The site considered here, on a ClpA/ClpB-like protein from Microbacterium, poses a problem of mixed chemistry. Its mostly helical surface interleaves acidic side chains and arginines with leucine, valine and phenylalanine. A binder has to cover nonpolar surface while finding partners for the polar groups that it cuts off from water.

The target sequence is: MESIARFRSTMTTAGRVAATEKSPVSAEHVAFALASESAAEHPVAGRVREYGDLRGWGSGDERRGLAERIGLRRRPACEPTLQREIERAAAGGDPDVRAVLRSMHRRGELVDLSEFVSASGLDLAGWLGADDD

The starting binder is an antibody Fv: VH: DVQLQESGPSLVKPSQTLSLTCSVTGDSVENGVWSWIRKFPGNRLEYMGYVNPSGRTKYNPSLKSRISITRDTSKNQYYLDLNSVTTEDTATYYCANYELSYWGQGTLVTVSA VL: DIVLTQSPATLSVTPGNSVSLSCRASQSVVDFLHWYQQKSHESPRLLIKAATTLESGIPSRFSGSGSGTDFTLSINSVETEDFGMYFCQQSALQPKTFGGGTKLEIK

Predicted structure:
Amino acid sequence: MESIARFRSTMTTAGRVAATEKSPVSAEHVAFALASESAAEHPVAGRVREYGDLRGWGSGDERRGLAERIGLRRRPACEPTLQREIERAAAGGDPDVRAVLRSMHRRGELVDLSEFVSASGLDLAGWLGADDD
Amino acid sequence: DVQLQESGPSLVKPSQTLSLTCSVTGDSVENGVWSWIRKFPGNRLEYMGYVNPSGRTKYNPSLKSRISITRDTSKNQYYLDLNSVTTEDTATYYCANYELSYWGQGTLVTVSA
Amino acid sequence: DIVLTQSPATLSVTPGNSVSLSCRASQSVVDFLHWYQQKSHESPRLLIKAATTLESGIPSRFSGSGSGTDFTLSINSVETEDFGMYFCQQSALQPKTFGGGTKLEIK
């Protein structure tokens, strides 16, 4: 149940980010949320945060409504492809954000972020885990 | 080696739909991310958008809802449709991979009465 | 959209001399700035990717520098085959955008 709580936490953060730009939750929002939760600085996570900072995702406090601050917020719906991969992961048991993101990456839903990460020889897929699983 | 080649009409009338085909060899349309770019008279280049392996697209907002990029993976081709064209859509149209490192030869499309 | 401003618009040079072309971005693109050459009746040709990385098959007289908002393409000892248009392109934010170009022509 630790993994379910962690999954929910990441998705809550991704929803907050998506709400600031009034959009459905995308795989990029989830990747940014995951990167923002890292206690130790990973080079790829730093690049993912920089990607989000260019989009204004790093300063959400002033856009939070009262309901959000007291826990009465609504999370935006996920984009259809992301929602389907979340449901697939849930059907398989204990959902893992990284597994969802690996699948989204293979589907080309993280191509803009992946290009941004690759400039310094870094690899988004490596940060998300082994490609062949 | 990846090669891309545009094909389609060179003349389109205003208000019609501009339709182009990109034929890809040396790589899979199904597994890649594929782009359209155009170059206007006067050397201005405009990125039009891409289609990803899921068949989802991302378009330049400047084209609004006029643009559609689609694919036929069985033919290893992808397509550009641009609706409601005007003379301002006269340009050389290029297909390219996502990284813009492989380009087709380009095809001039003139929009004229 | 990120606006890329190239200068000068036209650059006249005698073969054998060296030149530098400028590209300024309206906001930071980090190192996601690429350089292309386009000769008459040809497709754009990628020269430099990610500000500084020379593309395979491109002569070593080409080099790139800069990061953030200010970028430079340098051509050491210009050859007659180098005349044509040069474009910068950013891929930090969608949509990808191009500069207005610099025409390199014989003096």
């Amino acid at each position: 149940m630790e993994s379910i709580a962690r999954f929910r936490s990441t998705m809550t953060t991704a929803g907050r980010v998506a709400a600031t730009e009034k959009s459905p939750v995308s795989a990029e929002h989830v990747a940014f949320a995951l990167a923002s939760e890292s206690a130790a600085e990973h080079p790829v996570a730093g690049r993912v945060r920089e990607y989000g900072d260019l989009r204004g995702w790093g300063s959400g406090d002033e856009r939070r409504g009262l309901a959000e601050r007291i826990g009465l917020r609504r999370r935006p719906a996920c984009e259809p492809t992301l929602q389907r991969e979340i449901e697939r992961a849930a059907a398989g048991g204990d959902p893992d954000v990284r597994a969802v993101l690996r699948s989204m990456h293979r589907r080309g839903e993280l191509v803009d972020l992946s290009e941004f990460v690759s400039a310094s020889g870094l690899d988004l897929a490596g940060w998300l885990g082994a490609d062949d699983d | 080696d990846v090669q891309l080649q545009e094909s389609g009409p060179s003349l389109v009338k205003p208000s019609q739909t501009l339709s182009l085909t990109c034929s890809v060899t040396g790589d899979s349309v199904e597994n890649g991310v594929w782009s359209w770019i155009r170059k206007f008279p006067g050397n201005r280049l405009e990125y039009m958008g891409y289609v990803n392996p899921s068949g989802r697209t991302k378009y330049n907002p400047s084209l609004k809802s006029r643009i559609s990029i689609t694919r036929d993976t069985s033919k290893n081709q992808y397509y550009l449709d641009l609706n409601s064209v005007t003379t301002e859509d006269t340009a050389t149209y290029y297909c390219a991979n996502y990284e813009l490192s492989y380009w087709g030869q380009g095809t001039l499309v003139t929009v004229s009465a | 959209d990120i606006v890329l401003t190239q200068s000068p618009a036209t650059l006249s040079v005698t073969p054998g001399n060296s030149v530098s072309l400028s590209c300024r971005a309206s906001q930071s693109v980090v190192d996601f700035l690429h350089w292309y050459q386009q000769k008459s009746h040809e497709s754009p040709r990628l020269l430099i990717k990610a500000a500084t990385t020379l593309e395979s098959g491109i002569p070593s007289r080409f080099s790139g520098s800069g990061s953030g908002t200010d970028f430079t393409l340098s051509i050491n000892s210009v050859e007659t085959e180098d005349f044509g248009m040069y474009f910068c392109q950013q891929s930090a934010l969608q949509p990808k955008t191009f500069g207005g170009g610099t025409k390199l022509e014989i003096k």

All structures and binding effects described here come from computation, with none measured in an experiment. Binder residues carry the label VH or VL, and numbering runs sequentially along each chain shown. Each design makes one substitution in the template, meaning the best design so far.

## Design 1: VH S54I

Problem: VH S54, in CDR-H2, hydrogen bonds to the backbone of target R107 through both its hydroxyl and its own backbone. Is S54I likely to strengthen binding?

Solution: No, it is predicted to weaken it. Isoleucine rests against target R107 and E109, but both hydrogen bonds disappear. The branched side chain may disturb the close pairing of the two backbones. Serine stays.

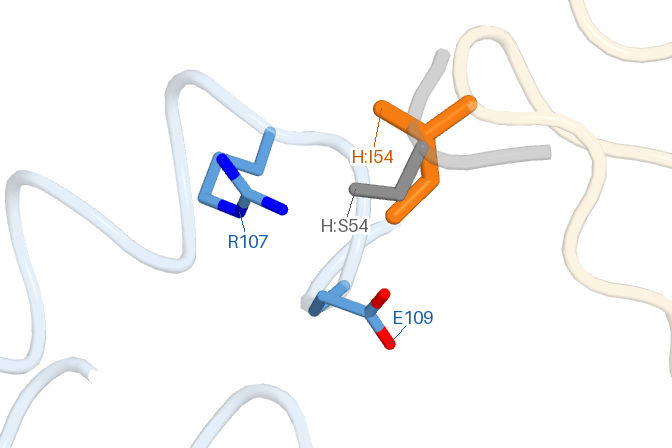
VH S54I beside target R107 and E109, with the old side chain in gray, the new one in orange and target residues in blue. Each close-up shows one of several predicted models, with close polar atoms joined by dashes; the text goes by what most predictions agree on, which may be fewer bonds.

## Design 2: VL L93F

Problem: VL L93, in CDR-L3, lies against target L54 and R55. Choose one label for L93F: beneficial, detrimental, or neutral.

Solution: Detrimental, by prediction. Phenylalanine touches the same two residues, and VL V30 even gains contact with target L54, so the contacts do not explain the loss. Perhaps a rigid ring fits less comfortably than leucine, which is retained.

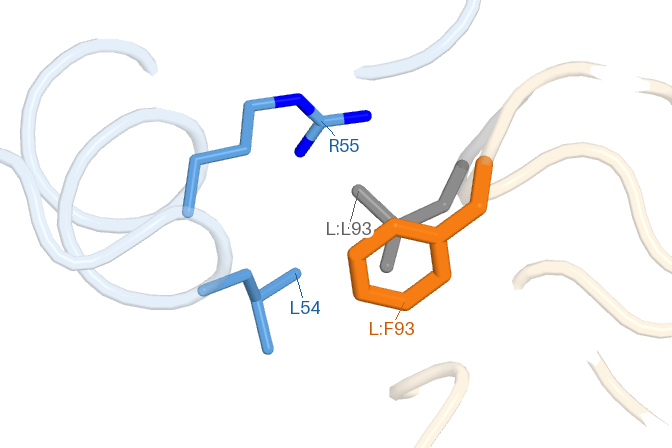
VL L93F with target L54 and R55.

## Design 3: VL D31F

Problem: VL D31, in CDR-L1, forms a salt bridge with target R47. Does the D31F variant represent an improvement in binding?

Solution: No, a predicted regression. The ring meets target R47, A119 and S120, but the salt bridge is gone, and packing elsewhere on target R107 and E115 is lost. Nonpolar contact seems a poor exchange for the charge pair, and aspartate stays.

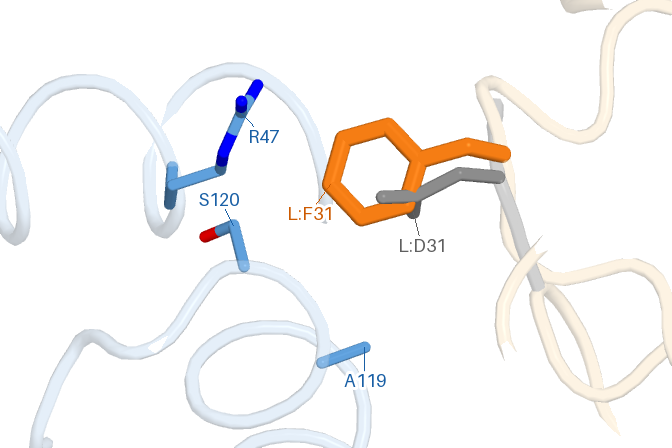
VL D31F with target R47, A119 and S120.

## Design 4: VL S28T

Problem: VL S28, in CDR-L1, only grazes target L54. Is S28T likely to strengthen binding?

Solution: No, it is expected to be neutral. Threonine makes equally faint contact, probably because the position is too peripheral for an extra methyl group to matter. The template is unchanged.

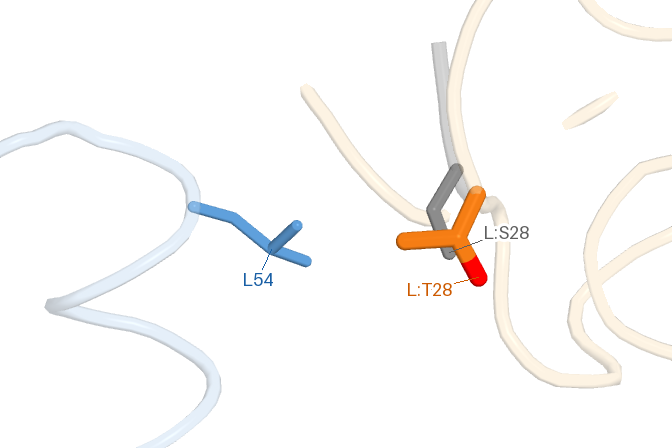
VL S28T with target L54.

## Design 5: VH Y98W

Problem: VH Y98, in CDR-H3, sits against target V111 and E115. It hydrogen bonds to the backbone of V111 and D112 and to the side chains of D112 and E115. Is Y98W beneficial, detrimental, or neutral?

Solution: Detrimental, and the predicted loss is large. The variant cannot be placed reliably on the target, so its contacts are unknown. Tryptophan is bulkier and lacks the hydroxyl, and plausibly cannot reproduce this polar network. Tyrosine remains.

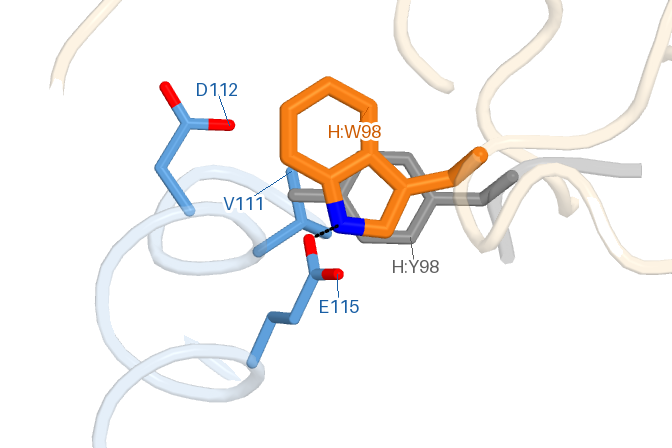
VH Y98W with target V111, D112 and E115.

## Design 6: VH P53N

Problem: VH P53, in CDR-H2, rests on target R107 and G108. Does P53N improve binding to the target?

Solution: Yes, a predicted improvement, and this design becomes the template. Asparagine touches target G108, while VH S54 gains packing against target R107 and VL V30 against target L54. Proline restricts the backbone, so replacing it may let the loop settle more comfortably.

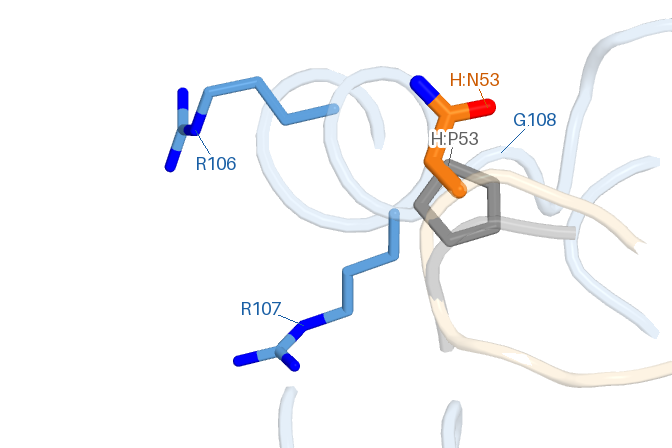
VH P53N with target R106, R107 and G108.

## Design 7: VH E99P

Problem: VH E99, in CDR-H3, makes only marginal contact with target E115. Is E99P likely to strengthen binding?

Solution: No, the computed effect is neutral. Proline also just brushes E115. Next door, VH Y98 gains packing on target D112 but loses its hydrogen bond to the V111 backbone, changes that may offset each other. Glutamate stays.

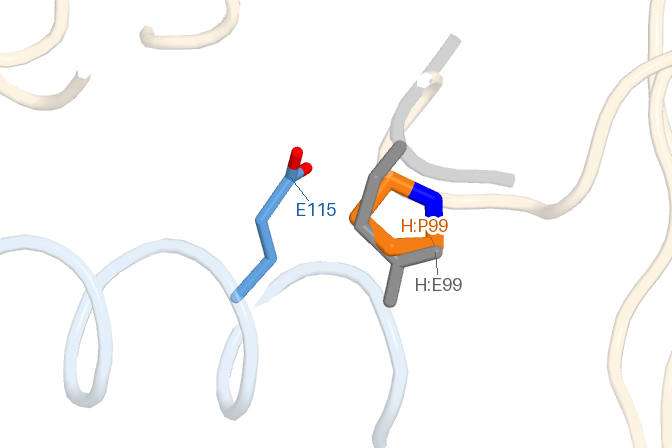
VH E99P with target E115.

## Design 8: VH N53T

Problem: The recently introduced VH N53 lies against target G108. Which label fits N53T: beneficial, detrimental, or neutral?

Solution: Neutral, as modelled, so asparagine stays. Threonine hydrogen bonds to the backbone of target R107 and G108, while VL V30 loses contact with target L54. Since two different polar residues do about equally well, the earlier gain may owe most to removing proline.

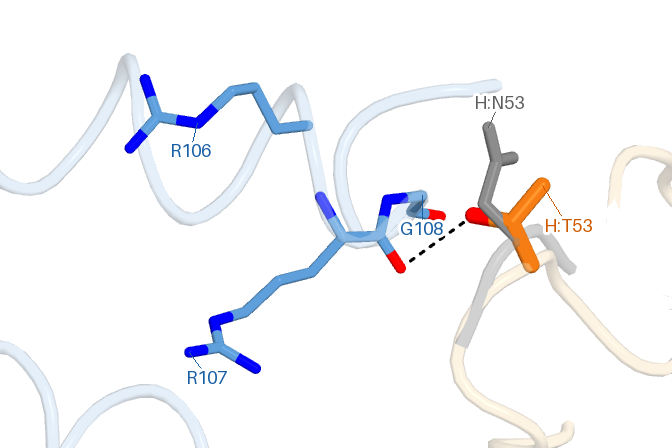
VH N53T with target R106, R107 and G108.

## Design 9: VH R56N

Problem: VH R56, in CDR-H2, forms salt bridges with target E79 and E109 and also leans on E109. Does the R56N variant represent an improvement in binding?

Solution: Yes, an improvement is predicted, and R56N joins the template. Asparagine gives up both salt bridges, stays against target E109, and hydrogen bonds to T81 and E109. Exposed salt bridges often yield little once the costs of shedding water and immobilizing a long side chain are paid, which may favor a shorter residue here.

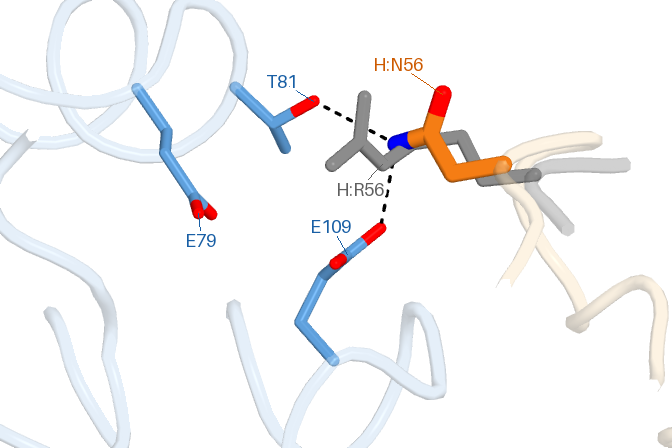
VH R56N with target E79, T81 and E109.

## Design 10: VL A92N

Problem: VL A92, in CDR-L3, touches target F116. Is A92N likely to strengthen binding?

Solution: No, weaker binding is expected. Asparagine keeps that contact and adds a hydrogen bond to target R47, so the contacts alone give no explanation. A larger, polar group may be costly to bury beside the aromatic ring. Alanine is kept.

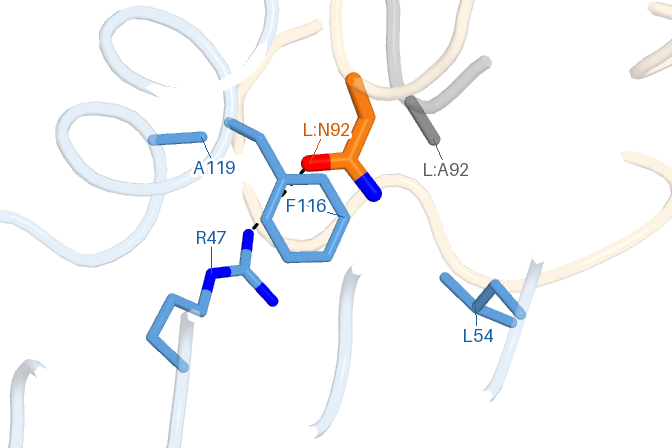
VL A92N with target R47, L54, F116 and A119.

## Design 11: VL Q94R

Problem: VL Q94, in CDR-L3, packs against target D112 and hydrogen bonds to it. Choose one label for Q94R: beneficial, detrimental, or neutral.

Solution: Neutral, by prediction. Arginine forms salt bridges with target E28 and D112, but VH K58 loses its own bridge to D112. The new charge seems largely to displace an existing partner, and the template keeps glutamine.

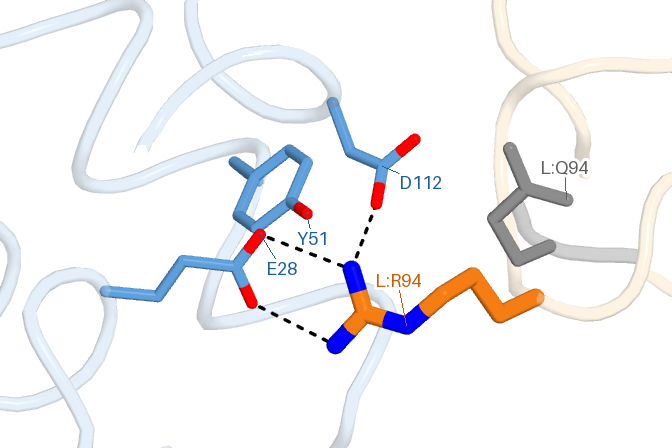
VL Q94R with target E28, Y51 and D112.

## Design 12: VL L93E

Problem: VL L93 still rests on target L54 and R55. Does L93E improve binding to the target?

Solution: No, a large predicted regression. Glutamate hardly reaches either residue and forms no salt bridge with R55. This patch apparently calls for nonpolar packing and, given the phenylalanine result, for something shaped like leucine. The template stands.

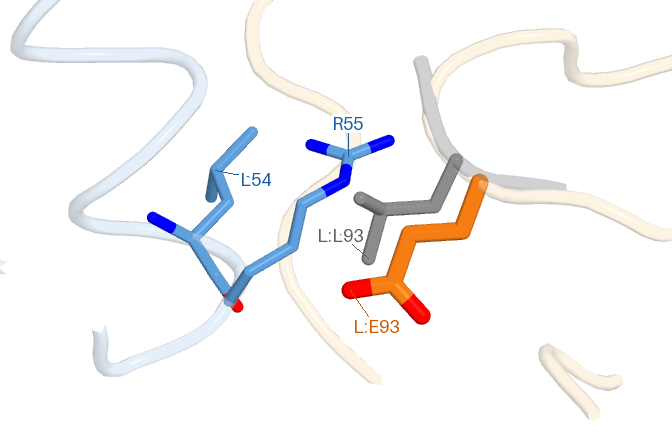
VL L93E with target L54 and R55.

## Design 13: VH N52I

Problem: VH N52, in CDR-H2, sits against target G108 and hydrogen bonds to its backbone and to E109. Is N52I likely to strengthen binding?

Solution: No, it is predicted to weaken it. Isoleucine touches both residues without either hydrogen bond. Its neighbors also change: VH N53 loses contact with target G108, VH S54 trades a hydrogen bond to the target R107 backbone for one to E109, and VH N56 loses its bond to target T81. Asparagine seems to organize the loop, and it stays.

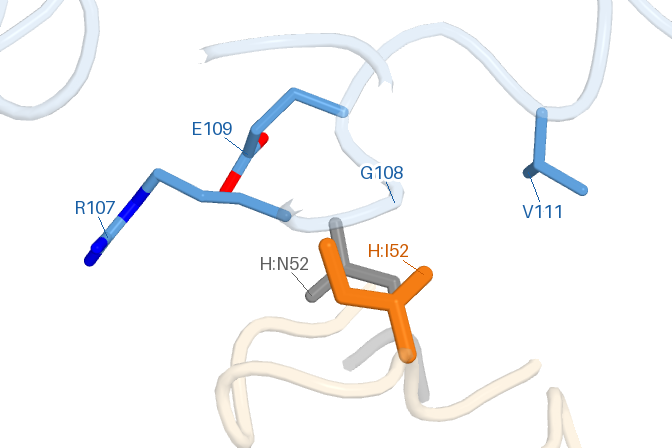
VH N52I with target R107, G108, E109 and V111.

## Design 14: VL F32V

Problem: VL F32, in CDR-L1, spreads across target R47, E115, F116 and A119 in the current template. Is F32V beneficial, detrimental, or neutral?

Solution: Beneficial, as computed, and F32V enters the template. Valine retains only the contacts with target F116 and A119, so added contact at this position cannot explain the gain. One possibility is that it covers the nonpolar patch without crowding the charged residues nearby.

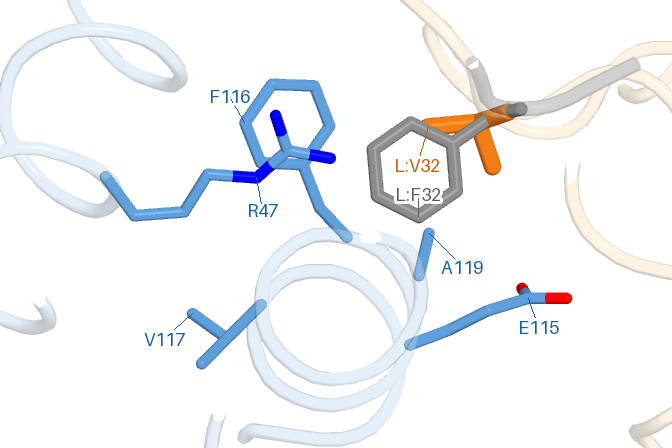
VL F32V with target R47, E115, F116, V117 and A119.

## Design 15: VH S54D

Problem: VH S54 still holds the backbone of target R107 through both side-chain and backbone hydrogen bonds. Does the S54D variant represent an improvement?

Solution: No; predicted binding is neither better nor worse. Unlike isoleucine, aspartate preserves the bond between the backbones. It also packs against target R107 and forms a salt bridge with it, but loses the hydroxyl's bond and sits near the negative charge of E109. These effects plausibly cancel, and serine stays.

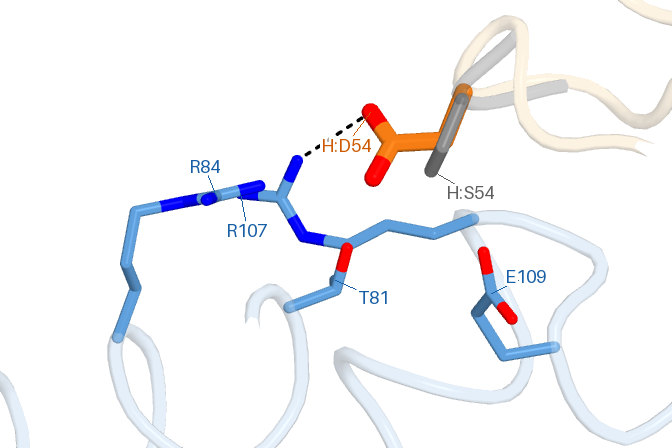
VH S54D with target T81, R84, R107 and E109.

## Design 16: VH N56E

Problem: VH N56 hydrogen bonds to target T81 and E109 and lies against the latter. Is N56E likely to strengthen binding?

Solution: No, it is expected to be neutral, so asparagine remains. Glutamate loses those bonds and brings a like charge near E109. New packing of VH S54 on target R107 and VL A92 on target F116 may compensate. The result suggests that R56N helped more by removing arginine than by adding particular hydrogen bonds.

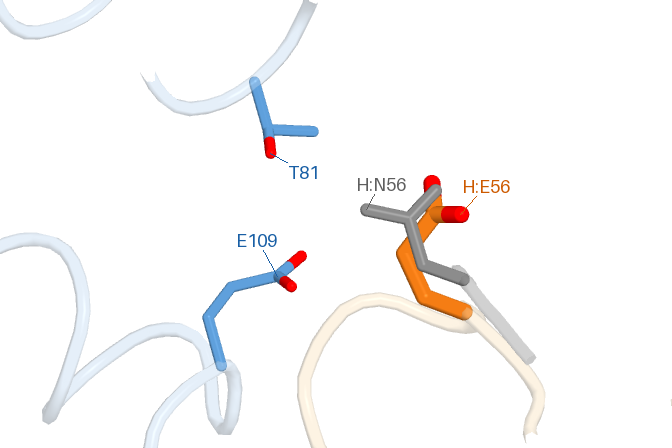
VH N56E with target T81 and E109.

## Design 17: VH E99P

Problem: In the current template, VH E99 has no consistent contact with the target. In this setting, is E99P beneficial, detrimental, or neutral?

Solution: Neutral again, by prediction. Proline now rests against target E115, while VH Y98 loses its hydrogen bond to the backbone of target D112. A small gain may be balancing a small loss, and the substitution is not carried forward.

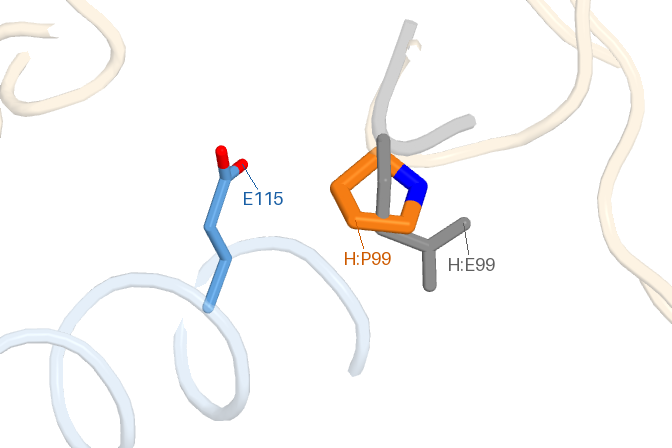
VH E99P with target E115.

## What this target wants

The best design overall is design 14, which combines VH P53N, VH R56N and VL F32V. It is predicted to bind far better than the starting antibody, and its interface is modelled with confidence.

Its sequence is: VH: DVQLQESGPSLVKPSQTLSLTCSVTGDSVENGVWSWIRKFPGNRLEYMGYVNNSGNTKYNPSLKSRISITRDTSKNQYYLDLNSVTTEDTATYYCANYELSYWGQGTLVTVSA VL: DIVLTQSPATLSVTPGNSVSLSCRASQSVVDVLHWYQQKSHESPRLLIKAATTLESGIPSRFSGSGSGTDFTLSINSVETEDFGMYFCQQSALQPKTFGGGTKLEIK

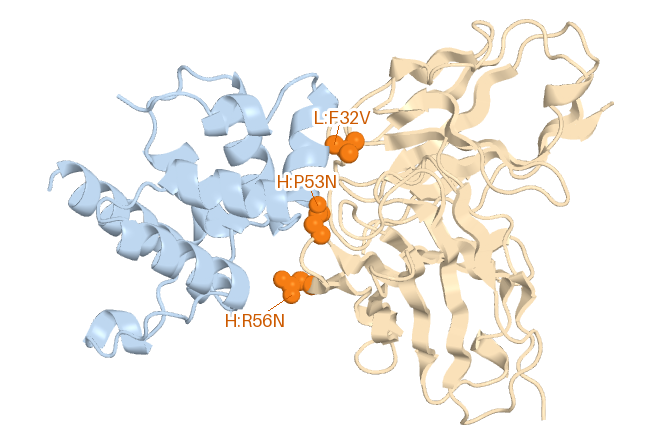
The whole final complex, with the target in pale blue, the binder in pale orange and side chains that differ from the start as orange spheres.

The predictions favor a polar network around target D112 and E115, anchored by tyrosine at VH 98. VH Y50, VH K58 and VL Q94 also engage D112, VL S91 and VL K96 engage E115, and VH V33 helps cover target V111. Of these supporting positions, only VL 94 is varied, and arginine there brings no net gain.

Along target R107 to E109, they favor compact polar residues in CDR-H2: asparagine at VH 52, asparagine or threonine at VH 53, and serine or aspartate at VH 54, where the backbones pair. At VH 56, asparagine does better than arginine, and glutamate about matches asparagine.

On the light chain, they favor modestly sized aliphatic residues: leucine at VL 93 against target L54 and R55, valine at VL 32 against target F116 and A119, and alanine at VL 92. Beside these, aspartate at VL 31 pairs with target R47.

The predictions argue against tryptophan at VH 98, phenylalanine at VL 31, 32 or 93, isoleucine at VH 52 or 54, asparagine at VL 92 and glutamate at VL 93. They also suggest judging any new salt bridge or hydrogen bond by what it displaces and what it buries, since adding one here often leaves computed binding no better.